# Mutating a nanobody against a Blastocystis KOW domain protein

The target is a KOW domain-containing protein from Blastocystis.

Target sequence: MVKCLKSGKVVILTAGKYAGKKAVIVKVNEEGDGKYKFPYAVVCGVARPPRKVYTKMSEKAVAKRTSMRVFTKVVNLQHFMPTRYNVEFDFSALPAKEVAPEEKKAALKKIAQTFQQSYLKQNEITKERTKAGVAYLFKKLHF

Starting nanobody, numbered sequentially along the chain: EVQLVESGGGLVQAGGSLRLSCVASGIIDDDYILAWYRQPPGNERDWVATIYEDEIGYADSVKGRFTVSRDNAKNTLYLQMNSLEPEDTATYYCWDDDRGIWGQGTLVTVSS

Backbone model:
Amino acid sequence: MVKCLKSGKVVILTAGKYAGKKAVIVKVNEEGDGKYKFPYAVVCGVARPPRKVYTKMSEKAVAKRTSMRVFTKVVNLQHFMPTRYNVEFDFSALPAKEVAPEEKKAALKKIAQTFQQSYLKQNEITKERTKAGVAYLFKKLHF
Amino acid sequence: EVQLVESGGGLVQAGGSLRLSCVASGIIDDDYILAWYRQPPGNERDWVATIYEDEIGYADSVKGRFTVSRDNAKNTLYLQMNSLEPEDTATYYCWDDDRGIWGQGTLVTVSS
Repeated sequence: MVKCLKSGKVVILTAGKYAGKKAVIVKVNEEGDGKYKFPYAVVCGVARPPRKVYTKMSEKAVAKRTSMRVFTKVVNLQHFMPTRYNVEFDFSALPAKEVAPEEKKAALKKIAQTFQQSYLKQNEITKERTKAGVAYLFKKLHF
Repeated sequence: EVQLVESGGGLVQAGGSLRLSCVASGIIDDDYILAWYRQPPGNERDWVATIYEDEIGYADSVKGRFTVSRDNAKNTLYLQMNSLEPEDTATYYCWDDDRGIWGQGTLVTVSS
């Protein structure tokens, strides 16, 4: 069986500030490197899920309610659980190495816009597996 | 539709143990991502643990004290809680992450 840990896999974090939260694998480093001496993944997740919108809302109200804060984190491969869900996002805006805070903030803003568009256009997705992954990633815990 | 029903909650003294059960009216085998959450009085629901296939993740606050298991033949998820502390007082909920459904909850009260 081909290893499932690759860009686009949806995972559940099991440690740290975001324990229990969902994230998407951006890249995997199975050997570690000088900065991280353990196998790790870079993940990107939603700190706050988008709010529900209705067809009668203005475009401005829709944009406001679905704006998102995203996070990125380097996670030891032992500190998440892979799921069967996958999504297809372009993470090329995320820098490969450390950058100035302004550049990192700009990259995360671009990723947040990608997430927002995927959420808003999820009903246009024709592949059921991809549609299920997007719905799963943005699912709210409601009481 | 599938329903989840928790049981096993009650009043217990600090240091004690309880075992919670979550029985599903449908299949909740190894293919399902299942979780326990808890809601302390007046607070938000907190993640406790998640099980998928043979992997289990636990919140740091419960590691070493709580154990999740399941019985696929009975469509039942368990939470064994040992060394209970007053801070563990909460309503405990079973969650099917795939279906997006909650149980109705079972109250656990840990007295000092």

All structures and outcomes here are computed, with a model rather than an assay deciding each verdict.

## Step 1: Y58A

What happens when Y58A trims a CDR2 tyrosine to alanine?

Prediction: The mutant scores above the starting design. Tyrosine and alanine both only graze target T14, so the contacts do not explain the gain. This design becomes the template, the best so far, on which new mutations are made.

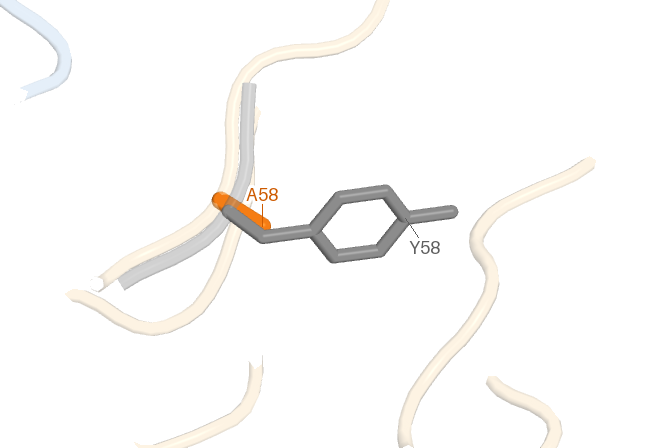
Y58A, with no target residue near enough to draw; close-ups show the old side chain in gray, the new in orange and target residues in blue. In every panel, a dashed line is a polar contact in that particular model; the description keeps to bonds found in a majority of the models.

## Step 2: D98M

How does D98M, exchanging a CDR3 acid for methionine, fare?

Prediction: It is less likely to bind, by the model. The aspartate makes a salt bridge with target R84 and a hydrogen bond to target Y85. Methionine merely rests against both, which probably cannot repay the lost polar bonds. D98 stays.

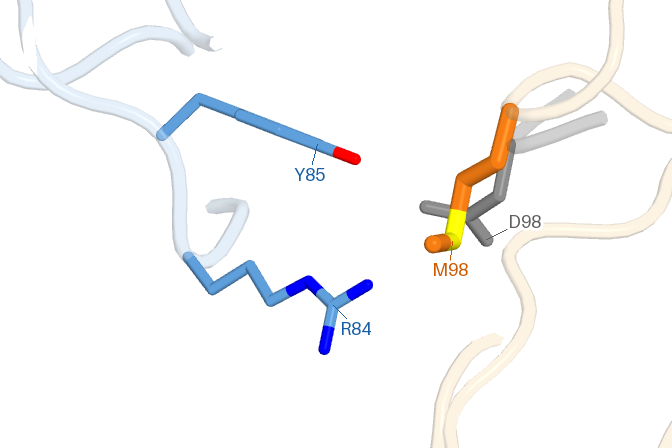
D98M beside target R84 and Y85.

## Step 3: G57A

What does a single added methyl group, G57A, do in CDR2?

Prediction: The predicted effect is strongly negative. Glycine lightly brushes target T14 and M81, whereas the alanine mutant cannot be placed reliably. The loop may need the tight fit or backbone angles that glycine allows. G57 stays.

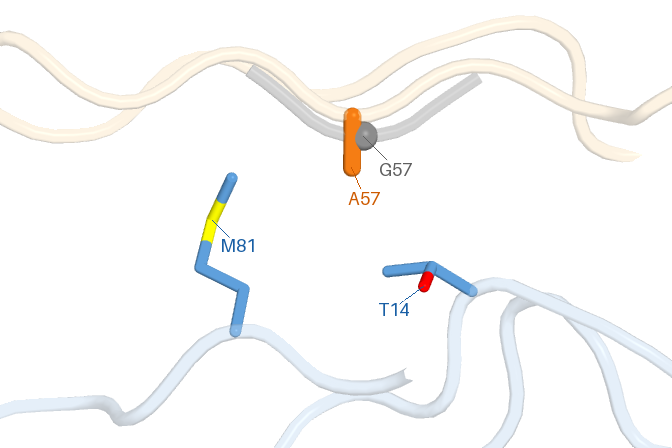
G57A with target T14 and M81.

## Step 4: D97E

What if D97E lengthens a CDR3 acid by one carbon?

Prediction: The mutant scores far below the template. D97 forms a salt bridge with target K22, and both hydrogen-bonds to and lies against target Y136. Glutamate keeps the charge but yields no dependable complex, suggesting that the carboxylate's reach matters. The mutation is dropped.

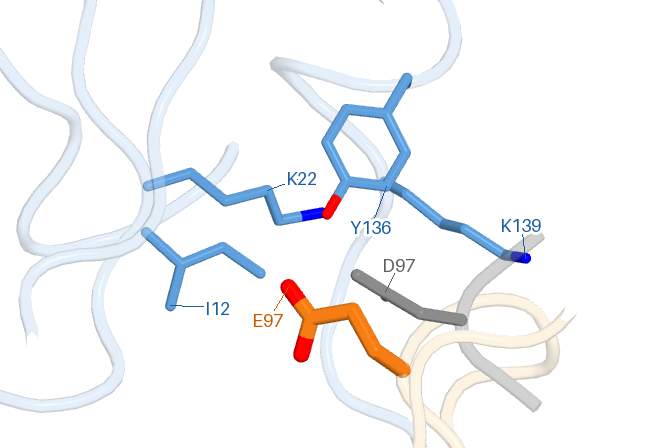
D97E among target I12, K22, Y136 and K139.

## Step 5: D97I

And if D97I puts a hydrophobic side chain there?

Prediction: This is predicted to diminish binding sharply. Isoleucine can neither pair with target K22 nor offer target Y136 a side-chain hydrogen bond. That is a plausible cause, though the mutant's placement is too uncertain to inspect. D97 remains.

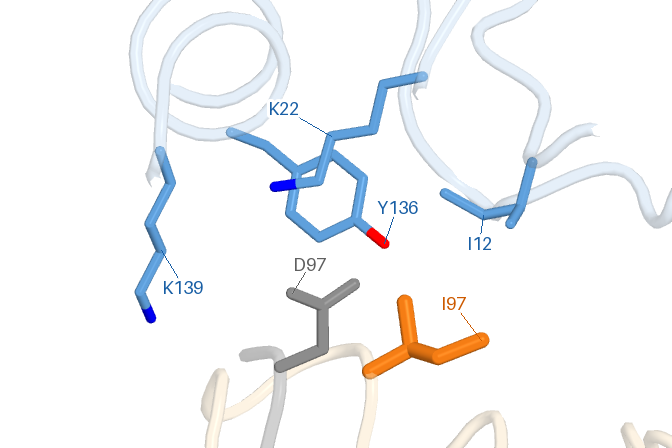
D97I with target I12, K22, Y136 and K139.

## Step 6: E55N

Where does E55N, turning a CDR2 acid into a shorter amide, lead?

Prediction: The design is more likely to bind, by the model. Glutamate only skims target M81 and P82, while asparagine settles against M81. A compact, neutral side chain may suit this nonpolar patch better than a charge that prefers water. E55N joins Y58A in the template.

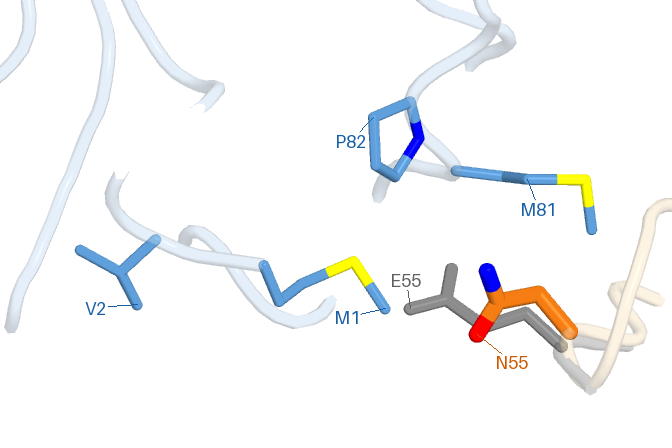
E55N near target M1, V2, M81 and P82.

## Step 7: D98E

What follows when D98E extends the aspartate at position 98?

Prediction: The predicted effect is negative, and large. Glutamate keeps the salt bridge with target R84 and the hydrogen bond to target Y85, and adds packing against Y85. These contacts do not account for the drop, although accommodating a longer chain might strain CDR3. The template keeps D98.

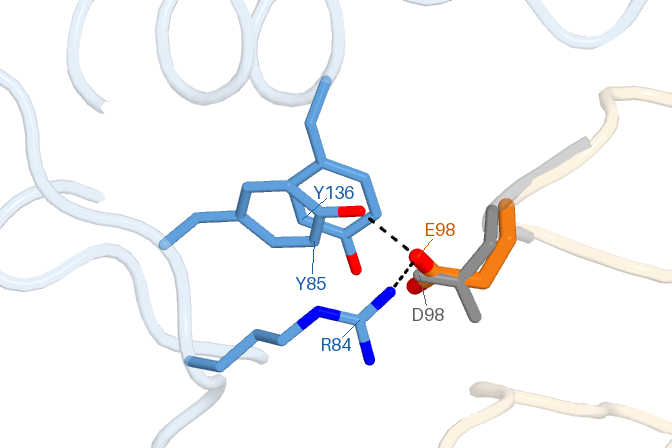
D98E beside target R84, Y85 and Y136.

## Step 8: G100P

How does CDR3 respond to a proline, G100P?

Prediction: The mutant is far less likely to bind, by the model. G100 has only glancing contact with target K139, and with proline no trustworthy arrangement emerges. Proline restricts the backbone, so the loop may depend on glycine's freedom. G100 stays.

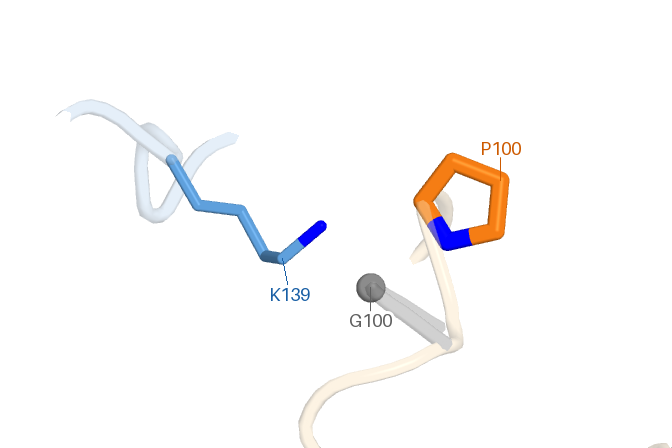
G100P, laid onto the earlier design's pose, with target K139.

## Step 9: Y52E

What comes of Y52E, which replaces a CDR2 ring with an acid?

Prediction: It scores below the template. Tyrosine leans on target T83. Glutamate keeps that contact, forms salt bridges with target K3 and R84, packs against R84 and hydrogen-bonds to its backbone. Elsewhere, binder T50 gains packing with target I12 and binder D98 a backbone hydrogen bond to target K139, while binder Y93 loses its packing against target F143.

The gains make the result hard to explain; perhaps stripping water from the new charge costs more than its bonds return. Y52 stays.

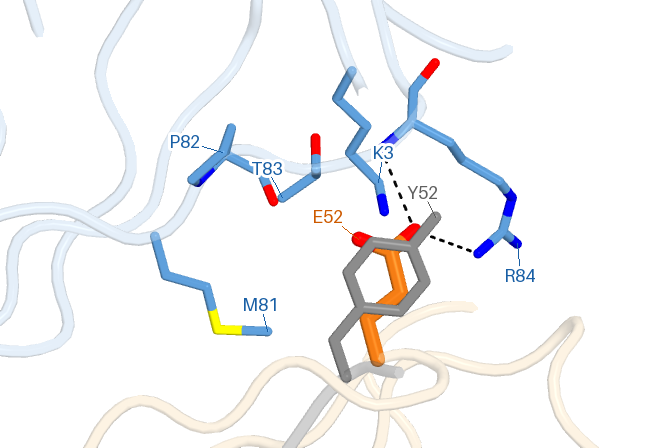
Y52E among target K3, M81, P82, T83 and R84.

## Step 10: G57N

What does G57N do by giving position 57 a polar side chain?

Prediction: It is predicted to diminish binding greatly. Glycine's light contact with target T14 and M81 gives way to an uncertain complex. Alanine behaves likewise, which points to the loss of glycine more than to polarity. The template is unchanged.

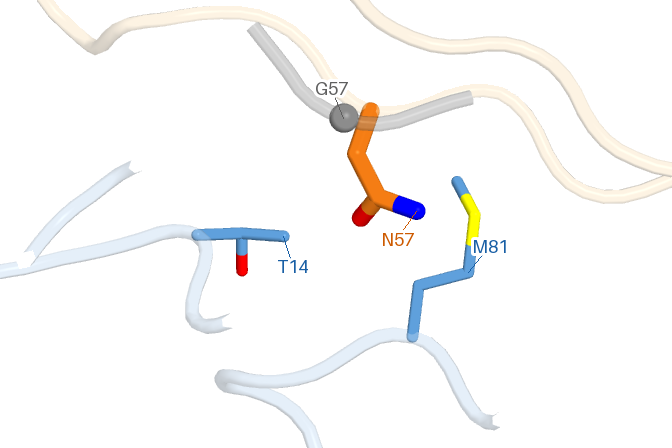
G57N with target T14 and M81.

## Step 11: I56M

How does I56M, trading one hydrophobic CDR2 residue for another, compare?

Prediction: It scores about level with the template. Both side chains just brush target M81, so their shape probably matters little here. I56 is retained.

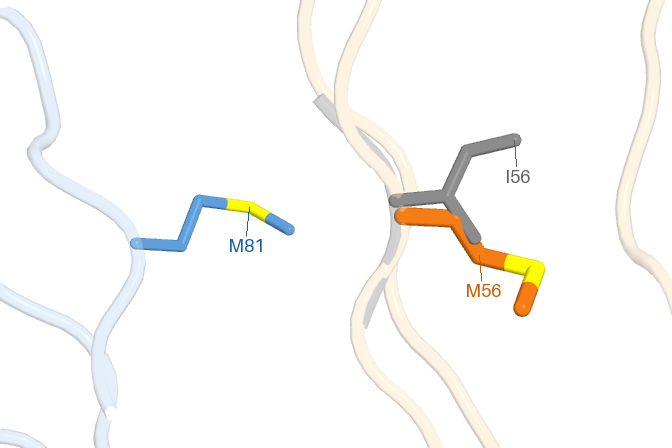
I56M beside target M81.

## Step 12: G100E

What happens when G100E brings an acid into CDR3?

Prediction: The mutant falls far below the template in score. Glycine grazes target K139, a conceivable partner for glutamate, yet the model finds no reliable placement for the mutant. Taken with proline, this suggests that the loop needs glycine's small size or flexibility. G100 remains.

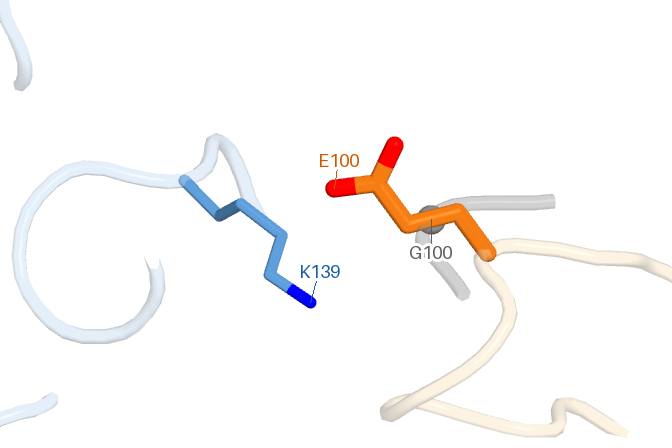
G100E near target K139.

## Step 13: G57I

What about a branched hydrophobic residue at position 57, G57I?

Prediction: By the model, this design is much less likely to bind. Where glycine hardly reaches the target, isoleucine presses against its I12, T14 and M81, and binder Y52 also gains M81. However, binder W47 loses its packing with T14, and binder T50 with M81. The added bulk seems to displace its neighbours, consistent with there being little room here. G57 stays.

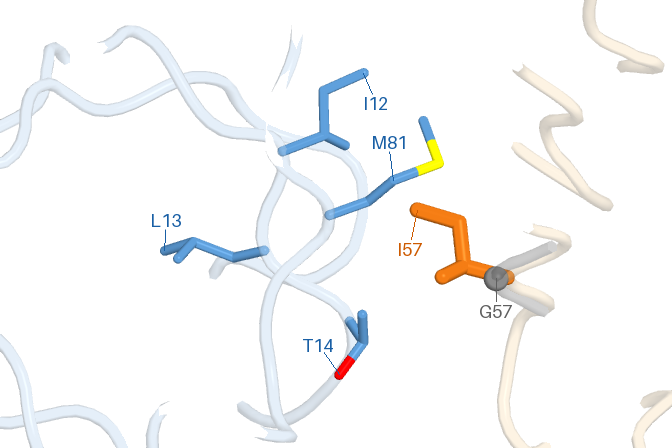
G57I among target I12, L13, T14 and M81.

## Step 14: D31Y

What is the effect of D31Y, swapping a CDR1 acid for an aromatic ring?

Prediction: It is predicted to boost binding. D31 makes only a backbone hydrogen bond to target R84, with no salt bridge. Tyrosine preserves that bond, adds a further hydrogen bond and lies against R84. Aromatic rings pair well with arginine, which may explain the gain. D31Y enters the template.

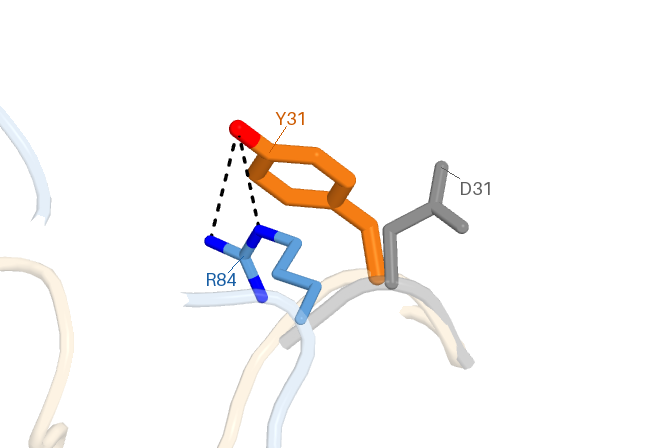
D31Y beside target R84.

## Step 15: I33F

How does I33F, placing a phenylalanine nearby in CDR1, turn out?

Prediction: The predicted effect is strongly negative. Isoleucine nestles against target T83, Y85 and Y136, but the phenylalanine mutant has no convincing position on the target. The rigid ring is probably too large for this space. I33 is kept.

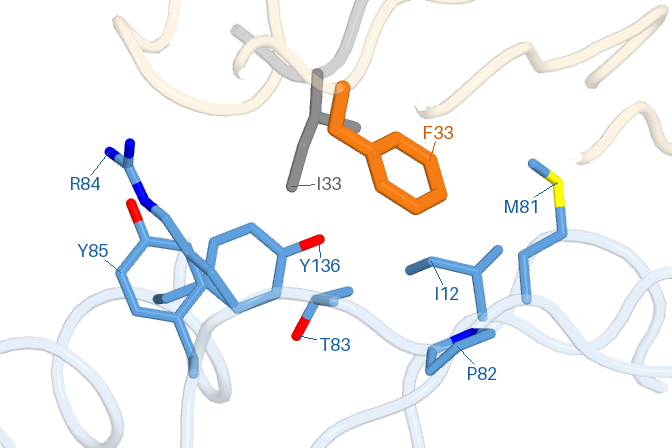
I33F among target I12, M81, P82, T83, R84, Y85 and Y136.

## Step 16: D97N

What if D97N turns the aspartate at position 97 into its amide?

Prediction: The mutant scores far below the template. Asparagine retains the hydrogen bond and packing with target Y136 but loses the salt bridge with target K22. Together with glutamate and isoleucine, this implies that the position needs both negative charge and short reach. D97 stays.

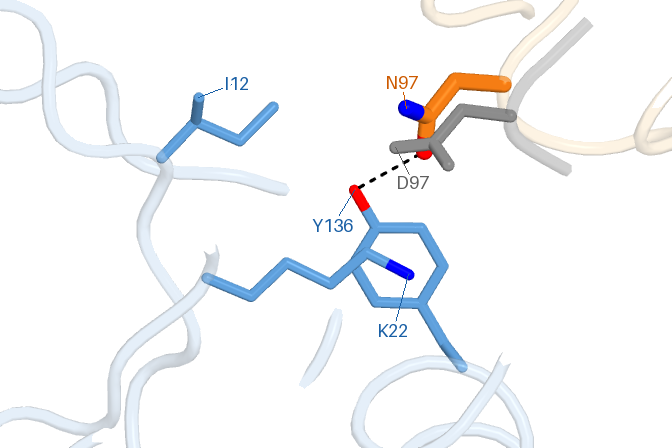
D97N with target I12, K22 and Y136.

## Step 17: Y52E

How does Y52E fare now that the template carries Y31?

Prediction: It is predicted to diminish binding steeply. Glutamate again keeps the packing with target T83, forms salt bridges with target K3 and R84, and hydrogen-bonds to the R84 backbone, while binder T50 gains target I12. This time glutamate does not pack against R84. The contacts leave the large drop unexplained, though competition with binder Y31 for R84 could add to the cost of burying a charge. Y52 remains.

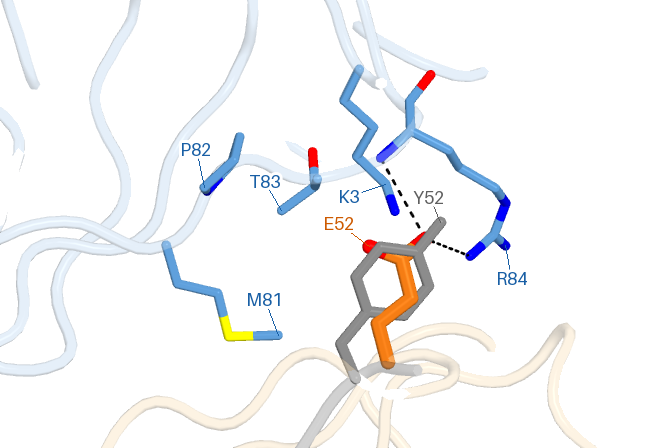
Y52E with target K3, M81, P82, T83 and R84.

## What does this target want from a binder?

The best design carries Y58A, E55N and D31Y. It scores far above the start, and its interface is predicted with confidence.

Final sequence: EVQLVESGGGLVQAGGSLRLSCVASGIIDDYYILAWYRQPPGNERDWVATIYEDNIGAADSVKGRFTVSRDNAKNTLYLQMNSLEPEDTATYYCWDDDRGIWGQGTLVTVSS

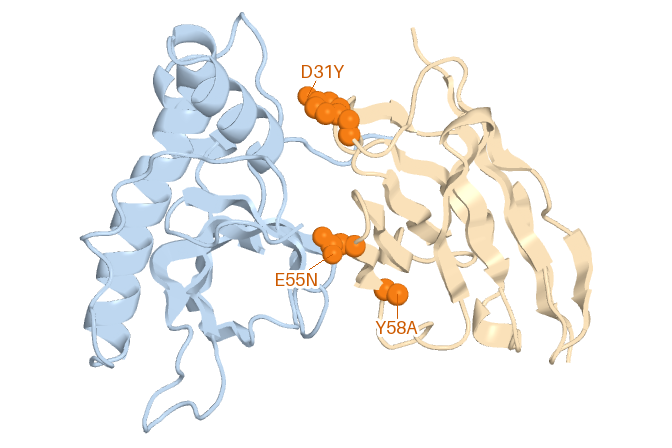
The final complex, with the target in pale blue, the binder in pale orange and the side chains changed by D31Y, E55N and Y58A as orange spheres.

The predictions favor short acids in CDR3: D97 for target K22 and Y136, and D98 for target R84 and Y85. In CDR1, they favor tyrosine at 31 against target R84, and isoleucine at 33 against target T83, Y85 and Y136. In CDR2, they prefer Y52 on target T83, neutral asparagine at 55 on target M81, and alanine over tyrosine at 58, while 56 accepts isoleucine or methionine.

Other contacts appear in both the starting and final designs but are not tested by mutation. Binder Y37, W95 and W102 cover target L141; binder R45 and W102 meet target F143; binder W47 rests on target T14, A19 and G20; and binder T50 sits against target M81.

The predictions argue against lengthening or neutralizing D97 and D98, replacing the glycines at 57 and 100, putting a bulky ring at 33, or placing glutamate at 52. Extra contacts alone are a poor guide: D98E, Y52E and G57I each add some, yet all are predicted to diminish binding.